Client: What is the target?

Consultant: A bacterial stress responsive A/B barrel domain protein from Pseudomonadota, possibly just one domain of it. Every verdict on binding here comes from computed structures and their interfaces, not from measurement.

Client: The target sequence is: MMKHIVMFKRLAHVEHHAGREAELVAWMRRLDCEIPFIREWRVSANELDRPICWDYVLESSFDDRDAVERYLPHPKHVELIQALKTYFEWVACDYTVAN

The starting nanobody is: EVQLVESGGGLVQAGGSLRLSCAASGSIVSINVMGWYRQAPGKQRVVVASIARSGDTYYSNSVKGRFTISRDNAKNTVYLQMNSLKPEDTAVYYCWLRAGGIDQYWGQGTQVTVSS

Folding the sequences together gives this model.
Amino acid sequence: MMKHIVMFKRLAHVEHHAGREAELVAWMRRLDCEIPFIREWRVSANELDRPICWDYVLESSFDDRDAVERYLPHPKHVELIQALKTYFEWVACDYTVAN
Amino acid sequence: EVQLVESGGGLVQAGGSLRLSCAASGSIVSINVMGWYRQAPGKQRVVVASIARSGDTYYSNSVKGRFTISRDNAKNTVYLQMNSLKPEDTAVYYCWLRAGGIDQYWGQGTQVTVSS
């Protein structure tokens, strides 16, 4: 099983807007209803206000590397990324765990 | 608690067909994905097919064109129509579902045996 972990941070040069942010996060949370080979999918908000903390984390998993490689160019994922990049930057880590 | 019950497995000759079904019961709020995995003797459990709540499907390359997955959201039931069965399809077939988040549930499995 391959884990796909992503942390998101609001862009420093973009005005914080709670309504737009809530819509983007809700869209992110719904993506797993559209992509049938996602195994785990959870988006959580950061709760501690510390300079090192990022704003949100996606915890996702896939059967293998091939599943992640099908996910990345998936039309529904690409559509979401185009919207997210106007408000967030992110970093990712992909690693294998035992099933 | 959620429970999955598979049915429809058995012994069939190569080229034959079987239809698996799996009903989910218990405290179910929402089912985002349902599907089937299989485990052959001495092998890891691998995906066969899955279907999202949207109706979008995924098939492993080994079953594309031979197997068809469908779901009945009103009955919380997933089906696998298996046609043109091969000896290589012999395995225990497990029903699987994912609710929201990371909550996953597995059936006990049903044996499918394809004789040559």
């Amino acid at each position: 099983m391959m884990k796909h972990i992503v942390m998101f941070k609001r862009l420093a040069h973009v005005e914080h807007h709670a309504g737009r942010e809530a819509e983007l996060v809700a869209w992110m949370r719904r993506l797993d209803c559209e992509i049938p080979f996602i195994r785990e999918w959870r988006v959580s908000a950061n709760e501690l206000d510390r300079p090192i903390c990022w704003d949100y984390v996606l915890e996702s998993s896939f059967d293998d590397r091939d599943a992640v490689e099908r996910y990345l160019p998936h039309p529904k994922h690409v559509e979401l990324i185009q919207a997210l990049k106007t408000y967030f930057e992110w970093v990712a880590c992909d690693y294998t765990v035992a099933n | 608690e959620v429970q999955l019950v598979e049915s429809g497995g058995g012994l069939v000759q190569a080229g034959g067909s079987l239809r698996l079904s799996c009903a989910a019961s218990g405290s179910i709020v929402s089912i985002n994905v349902m599907g089937w995995y299989r485990q052959a003797p001495g092998k890891q459990r691998v995906v066969v097919a899955s279907i999202a709540r949207s109706g979008d499907t995924y098939y492993s390359n080994s079953v594309k064109g031979r197997f068809t997955i469908s779901r009945d959201n009103a009955k919380n039931t997933v089906y696998l129509q298996m046609n043109s069965l091969k000896p290589e399809d012999t395995a225990v077939y497990y029903c699987w579902l994912r609710a929201g988040g990371i909550d996953q549930y597995w059936g006990q499995g049903t044996q499918v045996t394809v004789s040559s």

Numbering each chain sequentially, with no antibody scheme, where is the site?

Consultant: Mainly along target residues Asp32 to Arg42, which run from a helix through a loop into a strand, with Asp63 and Arg70 also involved.

Client: The starting design is our current lead, and every mutation is in the nanobody. Would Gly100→Ser, in CDR3, bind better or worse?

Consultant: Gly100 has no steady target contact. The prediction is neither: about the same. Serine finds no lasting partner either, which probably explains the tie, and the lead stays.

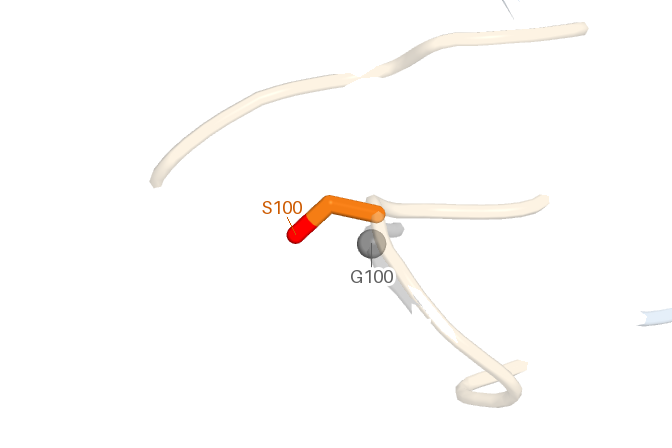
Gly100→Ser, with no target residue near enough to draw; close-ups show old side chains in gray, new ones in orange and target residues in blue. Dashes in these pictures mark polar contacts in a single prediction; the description keeps to bonds found in a majority of the models.

Client: Does Gly101→Asn, next door, weaken the interaction?

Consultant: Gly101 forms a backbone-to-backbone hydrogen bond with the target's Trp41. Yes, the predicted interaction is far weaker, and no reliable pose emerges. Pairing so closely with a strand may require glycine's small size or flexibility.

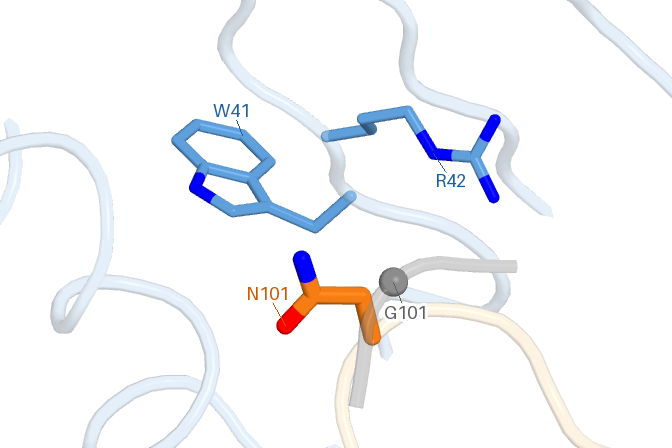
Gly101→Asn beside target Trp41 and Arg42.

Client: Tell me what Gly101→Leu does to affinity.

Consultant: It replaces the same glycine paired with Trp41, and lowers predicted affinity sharply. Again the pose is uncertain. With polar and greasy replacements both faring badly, the trouble seems to be having a side chain at all.

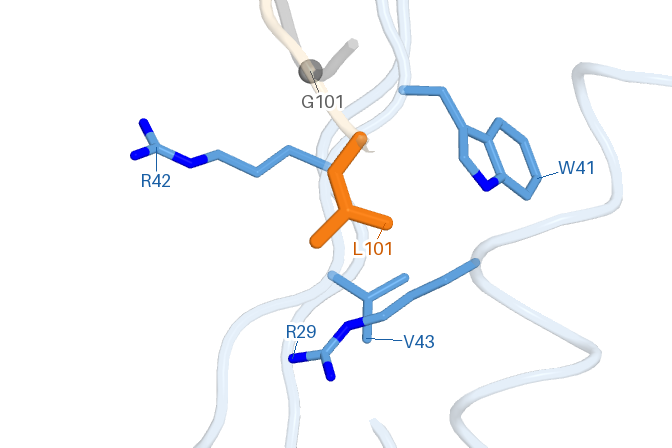
Gly101→Leu with target Arg29, Trp41, Arg42 and Val43.

Client: In CDR2, would Ala52→Lys bind better or worse?

Consultant: Ala52 rests against the target's Glu34 and Pro36. Far worse than the lead, by prediction, with no dependable pose. Lysine could in principle pair with Glu34, but probably cannot fit where a methyl group sits.

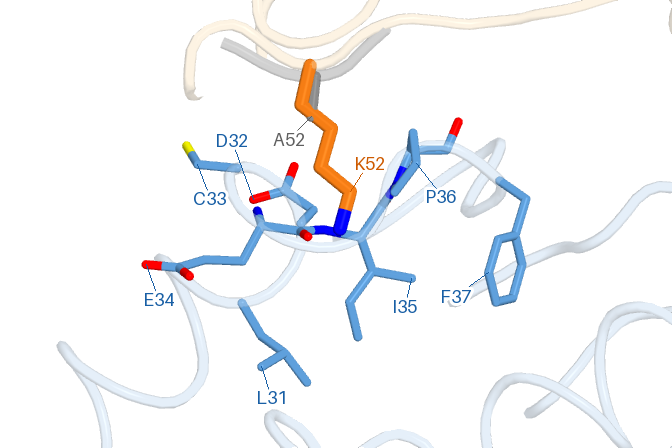
Ala52→Lys, laid onto the earlier design's pose, along target Leu31 to Phe37.

Client: Does Ala52→Ser weaken the interaction?

Consultant: This alters the same methyl contact with Glu34 and Pro36. Yes, the modelled interaction weakens greatly, and the complex cannot be placed with confidence. Serine is hardly larger, so the spot seems to need something nonpolar as well as small.

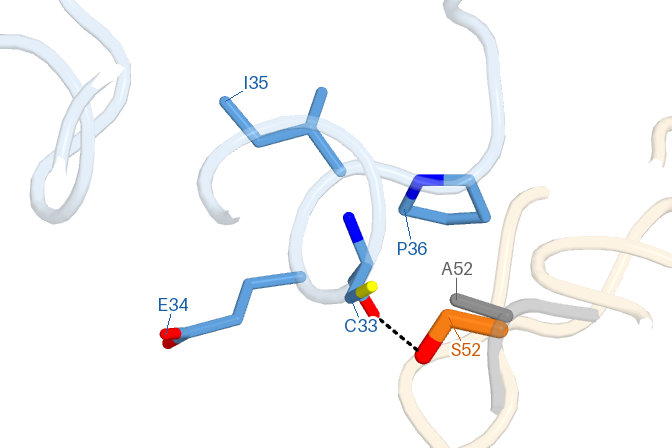
Ala52→Ser near target Cys33, Glu34, Ile35 and Pro36.

Client: What does Gln104→Glu, in CDR3, do to affinity?

Consultant: Gln104 only grazes the target's Arg39 and Glu40. The mutation lowers expected affinity, though less severely, and leaves no trustworthy pose. Repulsion from Glu40 might outweigh attraction to Arg39, but such faint contacts settle little.

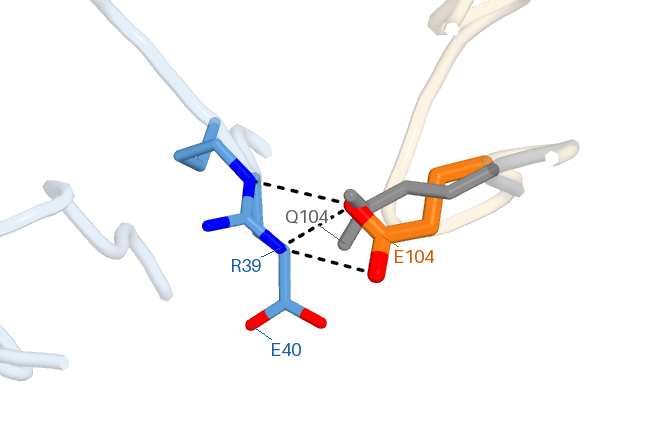
Gln104→Glu near target Arg39 and Glu40.

Client: Would Ser50→Arg, in CDR2, bind better or worse?

Consultant: Ser50 sits against the target's Pro36 and hydrogen-bonds to its backbone. Predicted binding is far worse, with no convincing pose. Arginine is probably too long to reproduce that close bond.

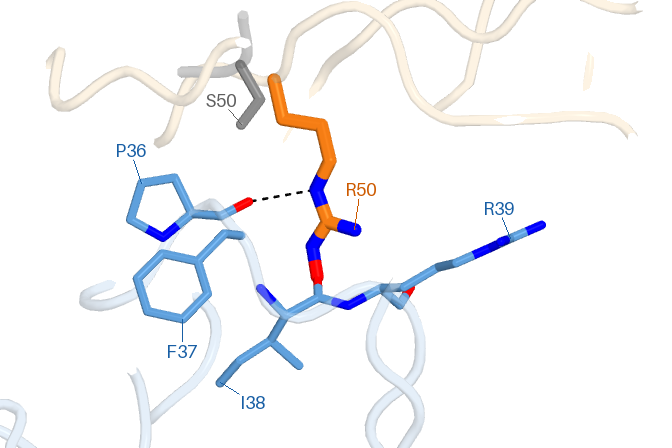
Ser50→Arg facing target Pro36, Phe37, Ile38 and Arg39.

Client: Does Arg98→Lys, in CDR3, weaken the interaction?

Consultant: Arg98 forms a salt bridge with the target's Asp32, contacts Asp32 and Arg39, and hydrogen-bonds to the backbones of both and of Ile38. No, the predicted interaction tightens greatly, making this the current lead. Lysine keeps the salt bridge and lies against Asp32, Ile38, Arg39 and Glu40. The nanobody's Asn32 also settles against Asp32, and its Gln104 against Arg39. A slimmer cation may let the surfaces fit more closely, apparently outweighing the lost backbone bonds.

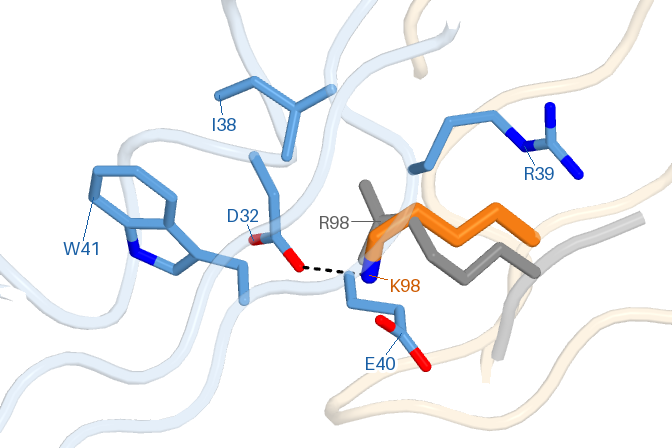
Arg98→Lys among target Asp32, Ile38, Arg39, Glu40 and Trp41.

Client: With Lys98 in place, tell me what Asp56→Asn, in CDR2, does to affinity.

Consultant: In this lead, Asp56 just brushes the target's Glu34 and Pro36. The mutation raises predicted affinity and is carried forward. Asn56 hydrogen-bonds to both the side chain and backbone of Glu34, and the nanobody's Ser54 gains a bond to Glu34 too. The likely reason is that an acid facing another acid becomes a similarly sized hydrogen-bond donor.

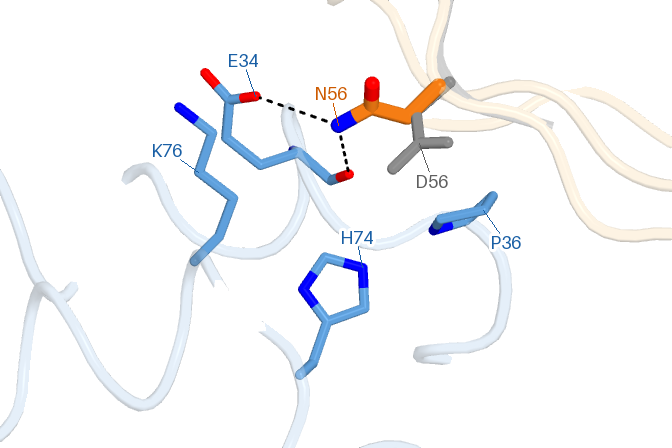
Asp56→Asn with target Glu34, Pro36, His74 and Lys76.

Client: Would Tyr58→Glu, also in CDR2, bind better or worse than that lead?

Consultant: Tyr58 lies across the target's Pro36, Phe37 and Arg70, and hydrogen-bonds to Arg70. The variant is predicted to bind far worse. Glutamate makes a salt bridge with Arg70 and still meets Phe37, but loses Pro36. A charge pair seems a poor substitute for the ring's broad contact.

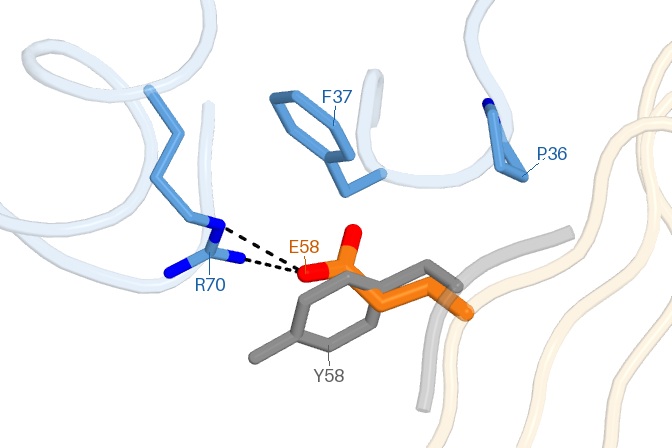
Tyr58→Glu beside target Pro36, Phe37 and Arg70.

Client: Does Ser54→Asp, in the same loop, weaken the interaction?

Consultant: Ser54 bonds to the backbone of the target's Cys33 through both its own backbone and its hydroxyl, and also touches and hydrogen-bonds to Glu34. Yes, the computed interaction is much weaker, with no settled pose. Aspartate probably removes a needed donor while placing negative charge beside Glu34.

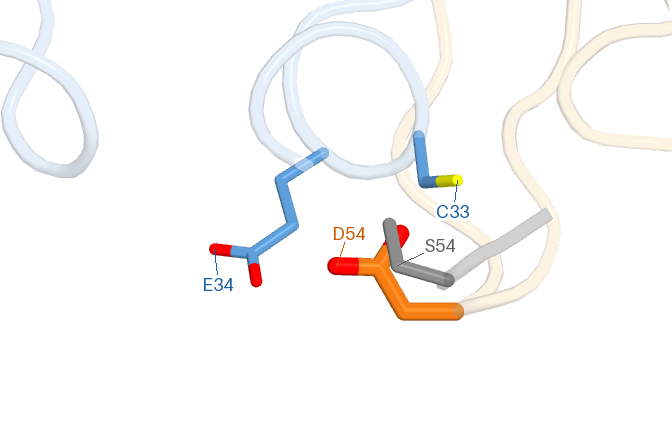
Ser54→Asp next to target Cys33 and Glu34.

Client: What does Trp96→Tyr, at the base of CDR3, do to affinity?

Consultant: Trp96 leans on the target's Arg39. Predicted affinity is essentially unchanged, so the lead keeps tryptophan. Tyrosine preserves the contact and adds a hydrogen bond to Arg39, suggesting that either aromatic ring serves.

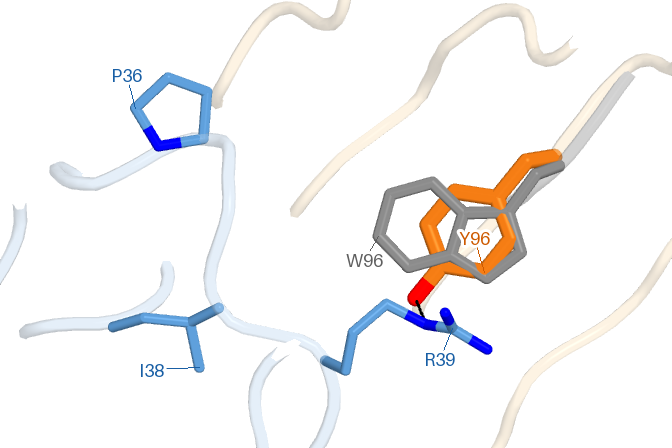
Trp96→Tyr with target Pro36, Ile38 and Arg39.

Client: Would Asn56→His bind better or worse?

Consultant: Asn56 holds the target's Glu34 by side chain and backbone. Far worse, according to the prediction, and no pose is credible. Histidine can donate hydrogen bonds too, but its bulkier ring may miss the geometry the amide achieves.

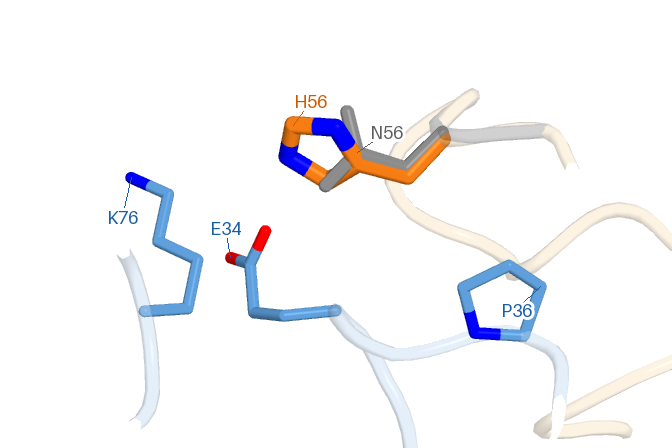
Asn56→His, laid onto the earlier design's pose, near target Glu34, Pro36 and Lys76.

Client: Does Ser50→Gly weaken the interaction?

Consultant: Ser50 still touches the target's Pro36 and bonds to its backbone. Yes, the expected interaction weakens markedly. Glycine loses the bond and scarcely reaches Pro36. Taken with the arginine round, this suggests the position needs a short side chain that can hydrogen-bond.

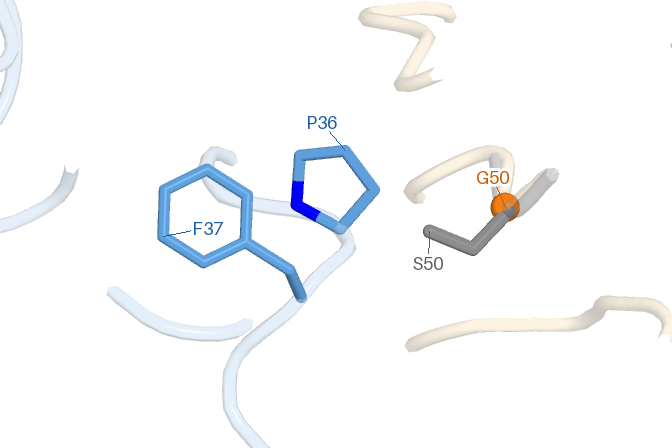
Ser50→Gly beside target Pro36 and Phe37.

Client: Tell me what Gly101→Asn does to affinity in the lead carrying Lys98 and Asn56.

Consultant: Gly101 still pairs with the backbone of the target's Trp41. The mutation lowers predicted affinity steeply here too. This time there is a pose: Asn101 keeps the Trp41 bond and adds one to the target's Asp32, but the nanobody's Lys98 loses contact with Ile38 and Glu40. A side chain here may disturb how the rest of CDR3 sits, which would fit the earlier rounds.

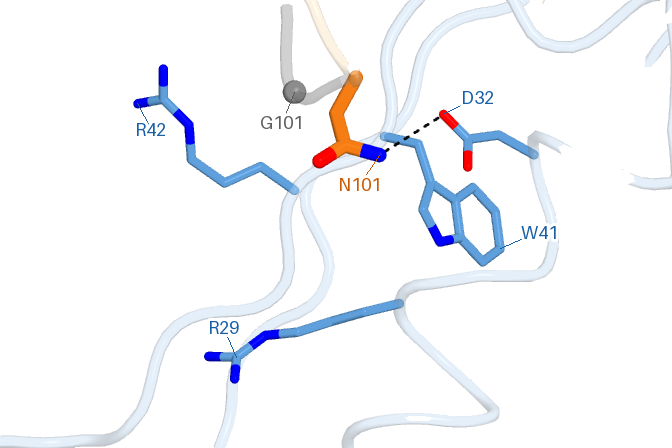
Gly101→Asn with target Arg29, Asp32, Trp41 and Arg42.

Client: Would Ile102→Tyr, in CDR3, bind better or worse?

Consultant: Ile102 nestles against the target's Glu40 and Arg42. Modelled binding is far worse. Tyrosine keeps both contacts and also reaches the target's Glu59, hydrogen-bonding to it, so the contacts do not explain the drop.

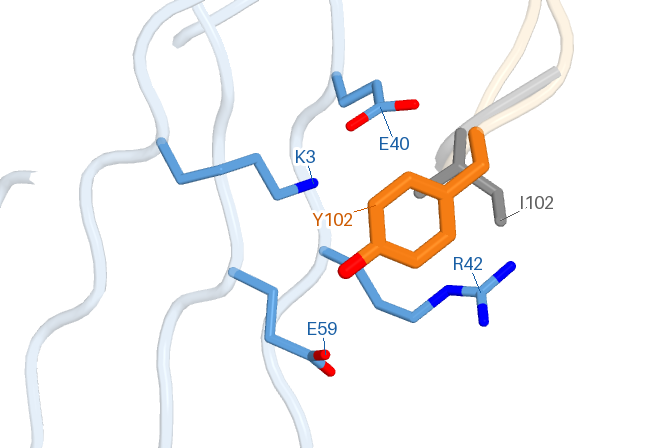
Ile102→Tyr among target Lys3, Glu40, Arg42 and Glu59.

Client: Which design is best overall?

Consultant: The one carrying Arg98→Lys and Asp56→Asn. It is predicted to bind far better than the start, with moderate confidence in its interface. Its sequence is: EVQLVESGGGLVQAGGSLRLSCAASGSIVSINVMGWYRQAPGKQRVVVASIARSGNTYYSNSVKGRFTISRDNAKNTVYLQMNSLKPEDTAVYYCWLKAGGIDQYWGQGTQVTVSS

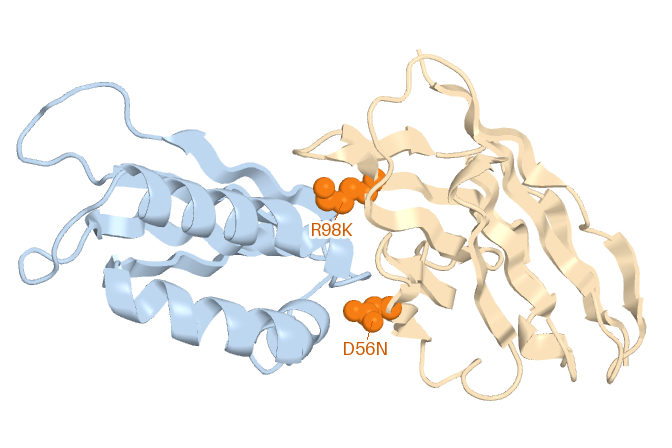
The whole final complex, target in pale blue and nanobody in pale orange, with side chains that differ from the start as orange spheres.

Client: So what does this target want from a binder?

Consultant: Around the target's Cys33 to Phe37, the predictions favor a closely fitted CDR2: serine at 50 for the Pro36 backbone, small nonpolar alanine at 52, neutral donors Ser54 and Asn56 for Glu34, and tyrosine at 58 spanning Pro36, Phe37 and Arg70.

In CDR3, they favor lysine at 98 against the target's Asp32, glycine at 101 pairing with Trp41, isoleucine over tyrosine at 102, and either tryptophan or tyrosine at 96 against Arg39. Position 100 tolerates serine. The nanobody's Asn32, Val33 and Tyr37 also make contact but are untested.

The predictions disfavor acids at nanobody positions 54, 56, 58 and 104, extra bulk at 50, 52, 56 and 101, and removing the hydroxyl at 50 or adding one at 52. An added hydrogen bond or salt bridge does not by itself mean better predicted binding.